Client: A tyrosine on a strand of the target sits amid the site I'm asking about. The target is a Zn-dependent hydrolase of the beta-lactamase fold-like protein from Candidatus Shapirobacteria, possibly just one domain of it.

Its sequence is: MEIKCIGKNSFSLVGKNESVLINPTDEQLKKYQGKSRIIIFSREDFLKKGINDSRVVIMGPGEYEVGGIEIKGYNSGDNSTIYSILVEGVEIGYLGDIQLALSDKRIDRISGLDVLLAPVEGKELGDGKIVQAWAKKWGANYLIPFGYEKGDGKLEKFLDQLDQESLKPVDGLKINADSLPDGMEVVVLAC

The starting minibinder, 65 residues long, is: RWFDFPGGVRARPRDDSEDEPLTEEEKEAAEEAMEAVLAAAKDKTVQETLALFVKLQNEYFVKGR

Predicted complex (target, then binder):
Amino acid sequence: MEIKCIGKNSFSLVGKNESVLINPTDEQLKKYQGKSRIIIFSREDFLKKGINDSRVVIMGPGEYEVGGIEIKGYNSGDNSTIYSILVEGVEIGYLGDIQLALSDKRIDRISGLDVLLAPVEGKELGDGKIVQAWAKKWGANYLIPFGYEKGDGKLEKFLDQLDQESLKPVDGLKINADSLPDGMEVVVLAC
Amino acid sequence: RWFDFPGGVRARPRDDSEDEPLTEEEKEAAEEAMEAVLAAAKDKTVQETLALFVKLQNEYFVKGR
Repeated sequence: MEIKCIGKNSFSLVGKNESVLINPTDEQLKKYQGKSRIIIFSREDFLKKGINDSRVVIMGPGEYEVGGIEIKGYNSGDNSTIYSILVEGVEIGYLGDIQLALSDKRIDRISGLDVLLAPVEGKELGDGKIVQAWAKKWGANYLIPFGYEKGDGKLEKFLDQLDQESLKPVDGLKINADSLPDGMEVVVLAC
Repeated sequence: RWFDFPGGVRARPRDDSEDEPLTEEEKEAAEEAMEAVLAAAKDKTVQETLALFVKLQNEYFVKGR
């Protein structure tokens, strides 16, 4: 499977038979028409109207299965949802805009991740070390920051908080569940 | 248990409560409400049906603040 950043808070998860868009804009919904039928929104105010009836739109807590892709939504407060998405044996977490600090009980409900998609800032995050701790607890092999713009300094601050050197963006991350790296590495995706 | 929705979607509620787990009485009430949602969804799109499911999920299975 492959993960692509398509916007500030937006991703494409590309599987063999199914693909998922996370938090797409109207432009991205149009661009990916016929390519991705599964749409996920992490916040109610990101939800788009007029999406074609042939598309499956997920916004909220619960467990979902569509075309062999398994999606778990966890309430994160203030009409926001965290997702764990299983694509071809790869478990991908999307934290979204965390509006409330996650309790230990909530964190313990997430059984494990291979990839964590995490915002570089958030109202209740404090700093990137909290995100790093969650990624380690969940056993994530990849940490992928999002929620920044070119030249705003937010990615650089996040990486500095992790004691991470500057990283060159890559166009996409190809992942095979049978060949995950040992430990955790930070990957910056070009948007 | 999994419920079959239009559009080749399966879904099931999660107990996403922060403070207390659901009682057996509360779980039974939620399952009855779920069956009612599915019955009402016969003439709805997959998107409309999933919106009802999320509303039910928030009323019966998520007791957080």

Consultant: That is target Y64, contacted by binder W2, A11, L50 and F53. Binder R10 and R12 pair backbone to backbone with target E65 and E63, while an acidic binder loop meets target K105, R106 and R109. Every structure and binding verdict here comes from computation, not experiment.

Client: With the start as our working design, what do A11E and D15T do?

Consultant: Predicted affinity is lower. Binder A11 lay against target Y64, and the D15 backbone hydrogen-bonded to target R109; the new design has no reliable placement. A charge beside the tyrosine ring may be costly, but the two replacements aren't separated.

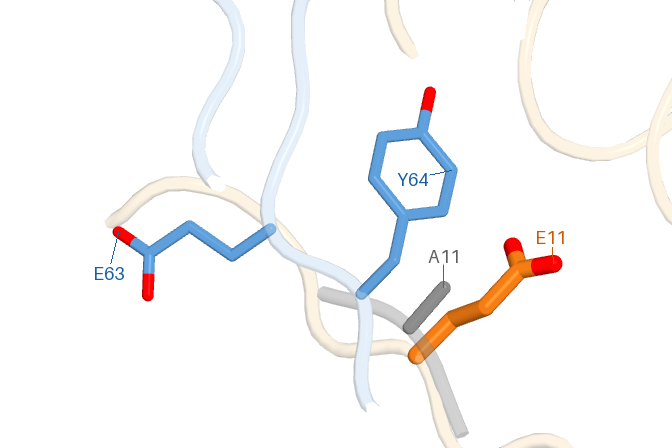
A11E beside target E63 and Y64, with the old side chain gray, the new one orange and target residues blue. Only one of the repeated predictions is pictured each time, with dashes for its possible hydrogen bonds; a bond that most other predictions lack is treated as absent in the text.

Client: What about G7E with A11K?

Consultant: That design scores far below the start, and its position on the target is uncertain. Binder G7 had a backbone hydrogen bond to target R37. Both charges at position 11 now appear in losing designs, suggesting that the spot against target Y64 suits something small and nonpolar.

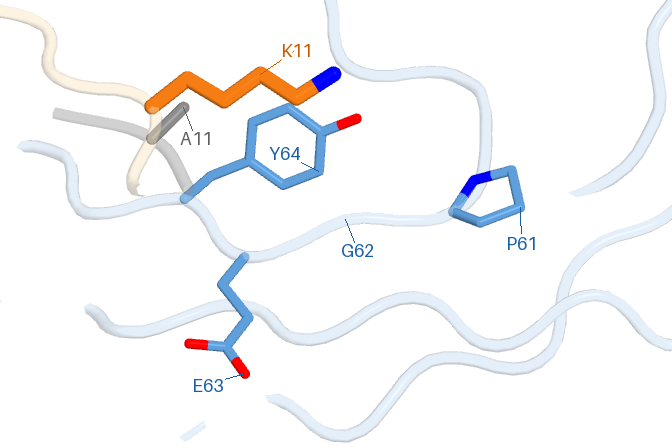
A11K near target P61, G62, E63 and Y64.

Client: And D15P with D16E?

Consultant: Predicted affinity is about the same, so the start stays. Proline keeps the backbone bond to target R109. Glutamate still bonds to the target N75 backbone, but trades aspartate's links to R109 for a salt bridge to R106. Binder E18 loses its bond to target S103 and its packing against R106, so gains and losses may cancel.

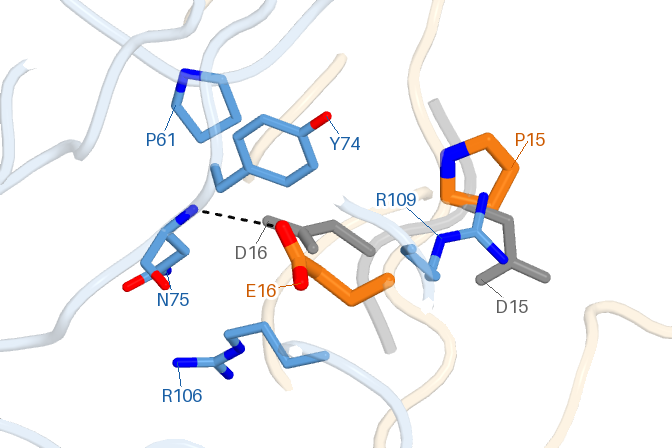
D15P and D16E with target N75, R106 and R109.

Client: How do R10K and D19E fare?

Consultant: They score roughly level with the start and aren't kept. Lysine preserves the backbone pairing with target E65 but loses the salt bridge, which therefore seems dispensable. Binder D19 only grazed target K105, and glutamate finds no lasting partner.

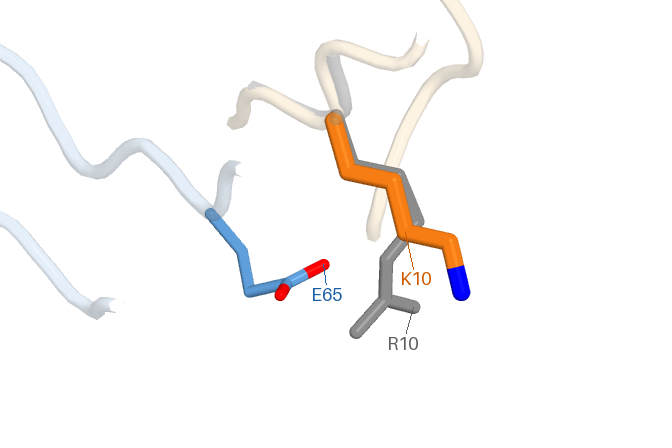
R10K beside target E65.

Client: Suppose we combine A11Q and D16F.

Consultant: The pair is disfavored by the calculation, with no dependable bound arrangement. Glutamine puts a longer, polar group where alanine met target Y64. Phenylalanine cannot reproduce aspartate's salt bridge to target R109 or its hydrogen bond to the N75 backbone. Either could be responsible.

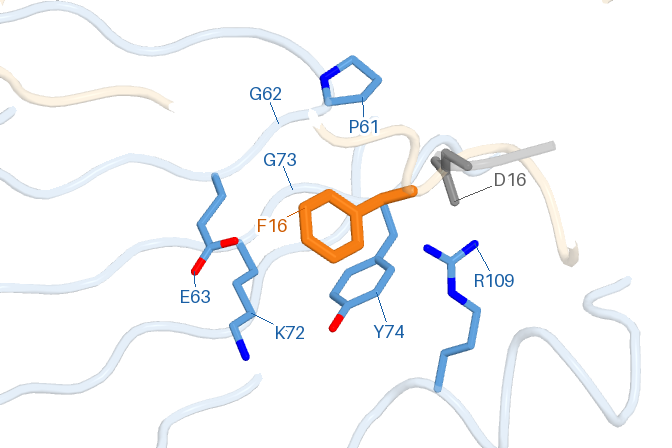
D16F among target P61, Y74 and R109.

Client: What happens with G7E and D16E together?

Consultant: This scores above the start and becomes the working design. Binder E7 keeps the backbone bond to target R37 and adds contact with S54. Binder E16 retains the links to the target N75 backbone and the R109 charge, and its longer chain reaches P61, though binder E18 stops packing against R106. The added contacts may explain the gain, but neither replacement is isolated. Since G7E is tolerated here, A11K looks the likelier cause of the earlier loss.

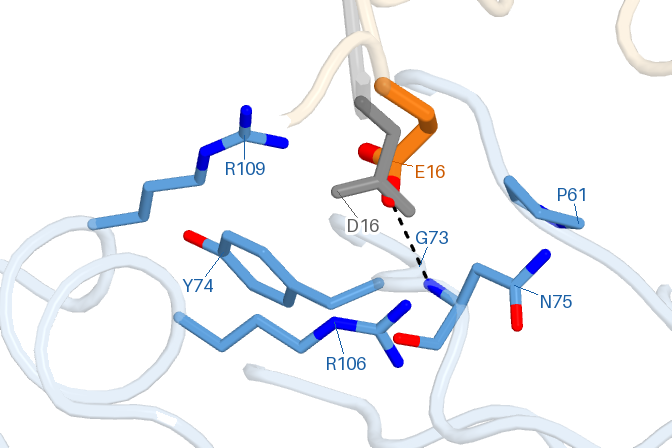
D16E with target P61, N75, R106 and R109.

Client: From there, what do E18M and L50R give?

Consultant: Much lower predicted affinity, and no trustworthy complex. Binder E18 hydrogen-bonded to target S103 and K105 and paired with the charge of R106, which methionine cannot do. Arginine also brings a charge where leucine lay against target Y64. Both are plausible costs.

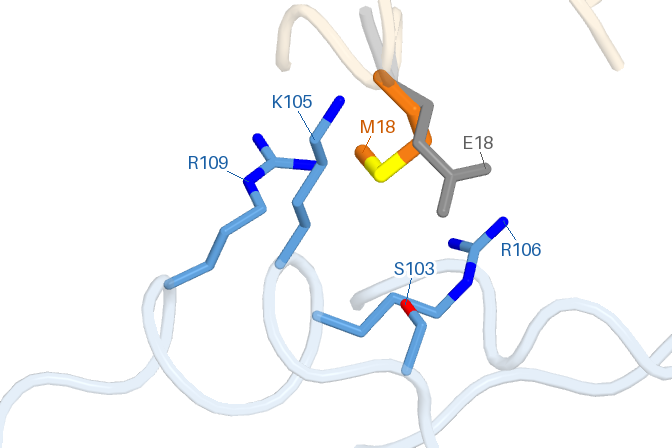
E18M near target S103, K105, R106 and R109.

Client: How about A11I and F53I?

Consultant: The calculation strongly disfavors them and cannot place the binder with confidence. Both original residues touched target Y64. Isoleucine is also nonpolar, so shape probably matters: its branched chain may crowd position 11 or poorly replace the flat ring at 53.

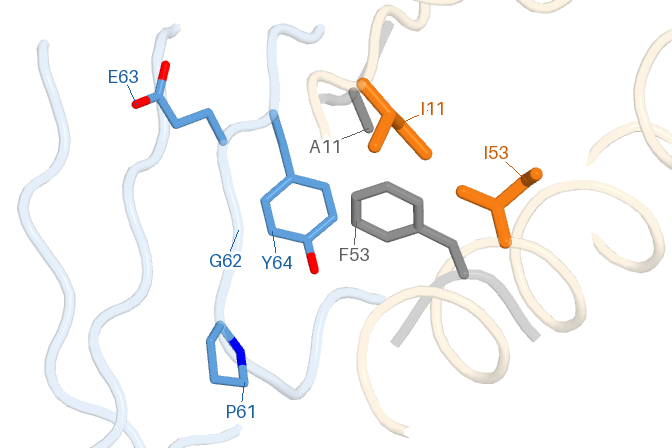
A11I and F53I around target Y64.

Client: What of R12E with L50F?

Consultant: This design falls far below the working design, without a settled binding geometry. Binder R12 formed a salt bridge with target E63, so glutamate would set acid against acid. Phenylalanine may also be too bulky for leucine's place against target Y64.

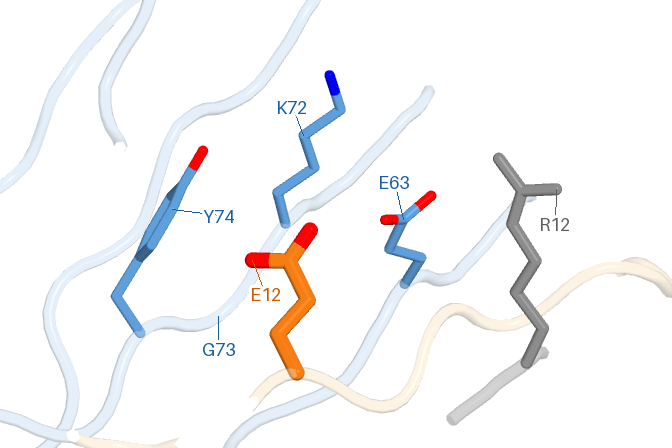
R12E, with the variant laid onto the earlier design's pose, near target E63, K72 and Y74.

Client: And E7T with R14Y?

Consultant: Predicted affinity is much lower. Threonine keeps the backbone bond to target R37 but loses S54. Tyrosine rests against target G62, E63 and Y74 as arginine did, but without the E63 salt bridge. The loop's contacts shift too: binder E16 leaves target P61 and moves its salt bridge from R109 to R106, while binder E18 loses its own. Disturbed charge pairing is a possible explanation.

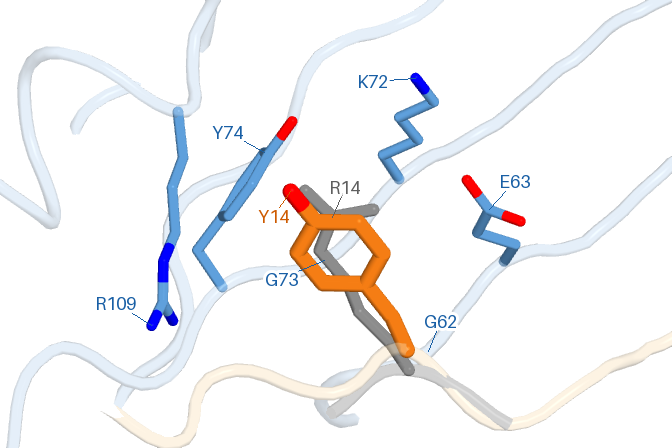
R14Y beside target G62, E63 and Y74.

Client: What do D15A and D19P do?

Consultant: They are heavily disfavored, and no clear docking emerges. In the working design, binder D15 only brushes target R109, but D19 forms a salt bridge with K105. Removing acids beside this basic patch may weaken the attraction, and proline may restrict the loop.

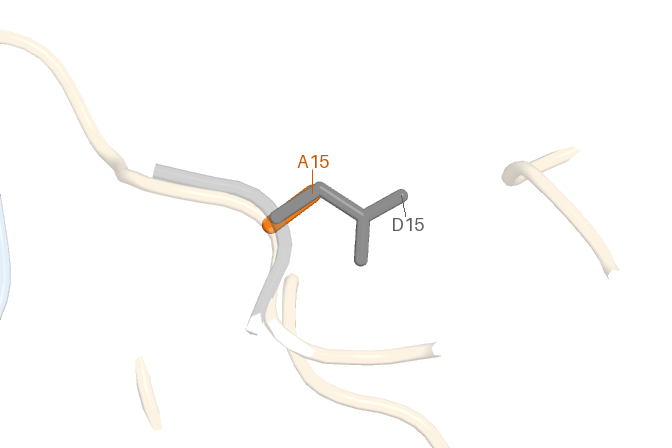
D15A, with no target residue close enough to be drawn.

Client: How does E16D with L50A compare?

Consultant: It scores far below the working design and lacks a convincing placement. Binder E16 touched target P61, N75 and R109, but aspartate there was compatible with the starting complex. Suspicion therefore falls more on L50A, which removes most of a side chain that meets target Y64.

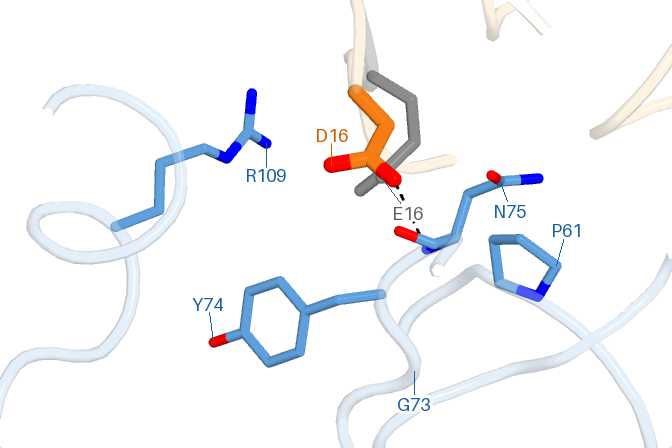
E16D near target P61, N75 and R109.

Client: What about E7D and Q47N?

Consultant: Predicted affinity is much higher, and both enter the working design. Binder Q47 hydrogen-bonded to the backbone of target I51, N52 and R55. The shorter asparagine bonds to the backbone of R55 and V57 while still resting against V57. Binder D7 only skims target R37 and D53; elsewhere, binder R10 and E16 gain packing on target E65 and N75, respectively. A better-fitting amide at 47 is a reasonable inference, though the replacements arrive together.

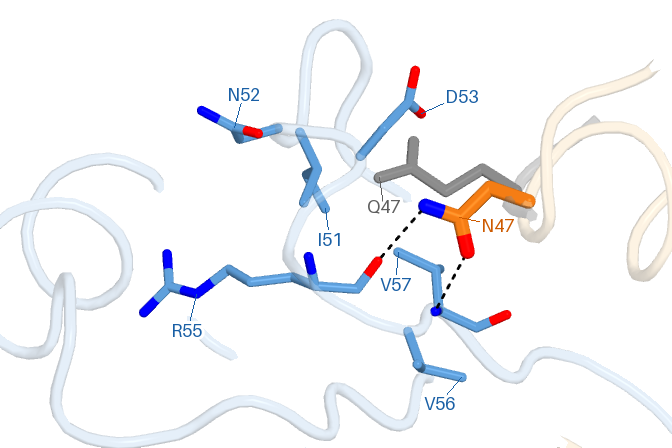
Q47N with target I51, N52, R55 and V57.

Client: And E18P with T45S?

Consultant: That pair scores below the new working design. Proline gives up the salt bridge from binder E18 to target R106 and hardly reaches R109. Serine keeps threonine's contact with target D53, so the lost charge pair is the more visible explanation.

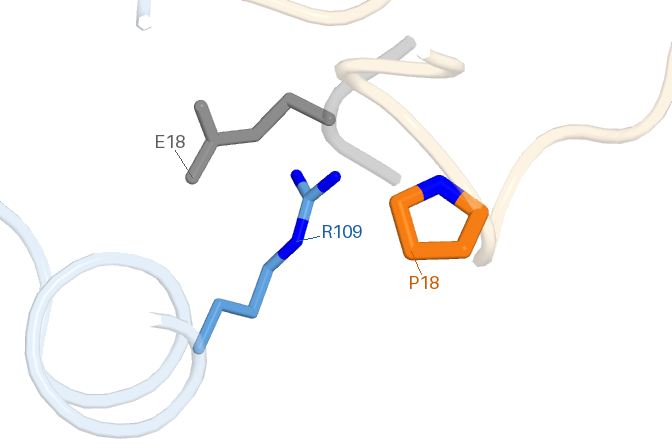
E18P, with the old binder laid onto the new pose, near target R109.

Client: What comes of E16W and Q57F?

Consultant: They are strongly disfavored by the calculation. Binder E16 lay against target P61 and N75 and bonded to the N75 backbone, whereas tryptophan makes only glancing contact with N75 and R109. Binder Q57 also touched P61, and phenylalanine holds on to nothing. Larger rings apparently don't fit this edge of the site.

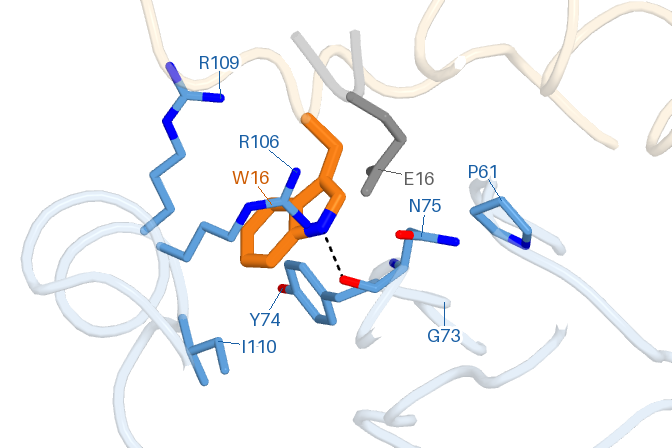
E16W among target P61, N75, R106 and R109.

Client: How do R12N and T49Q fare?

Consultant: The calculation favors them, and both are kept. Asparagine preserves the backbone pairing with target E63, replacing arginine's salt bridge and packing with a hydrogen bond. Position 49 has no stable target contact before or after. Binder D7 gains a backbone bond to target R37, and binder Q57 bonds to the P61 backbone, while some packing on target E65 and N75 goes. These mixed changes don't clearly explain the gain.

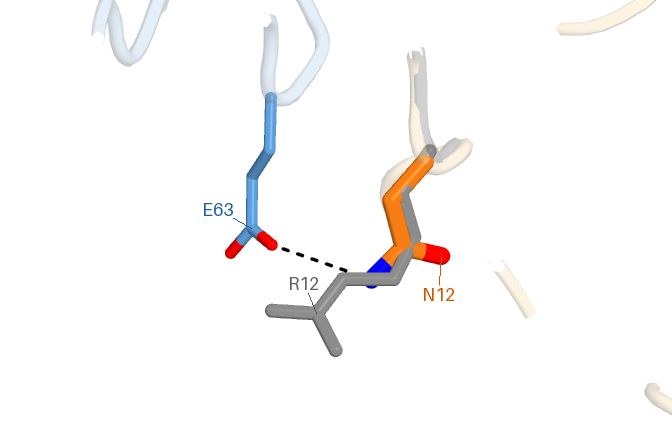
R12N beside target E63.

Client: Which design is best overall?

Consultant: That one, with predicted affinity far above the start and a confidently modelled interface. Relative to the start, it carries G7D, R12N, D16E, Q47N and T49Q.

Its sequence is: RWFDFPDGVRANPRDESEDEPLTEEEKEAAEEAMEAVLAAAKDKTVNEQLALFVKLQNEYFVKGR

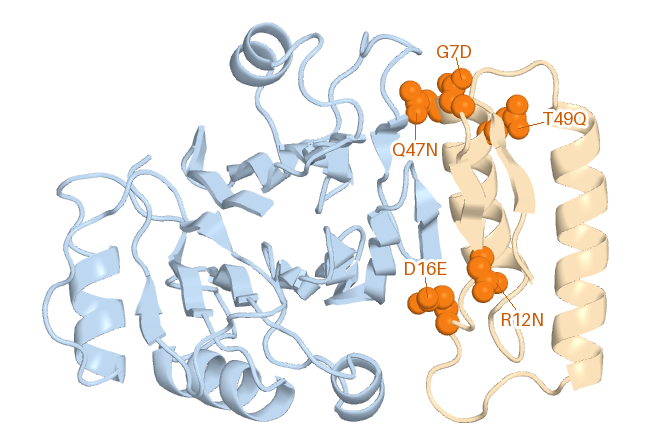
The final complex, with the target pale blue, the binder pale orange and side chains that differ from the start as orange spheres.

Client: So what does this target want from a binder?

Consultant: The predictions favor a nonpolar cluster around target Y64, made of binder W2, a small A11, L50 and an aromatic F53, with binder V9 against target V56 and V66. They also favor backbone pairing from binder positions 10 and 12 to target E65 and E63, where arginine seems optional: lysine is tolerated at 10, and the best design has asparagine at 12.

Around that core, they favor a short amide at binder 47 for the backbone of target R55 and V57, arginine at 14 for target E63, and glutamate at 16 and glutamine at 57 beside target P61. The loop does best staying acidic toward target K105, R106 and R109, including binder E18.

Because the replacements come in pairs, the warnings are inferences. The predictions argue against enlarging binder 11, swapping out L50 or F53, putting an acid at 12, placing aromatic rings at 14, 16 or 57, and putting proline at 18 or 19.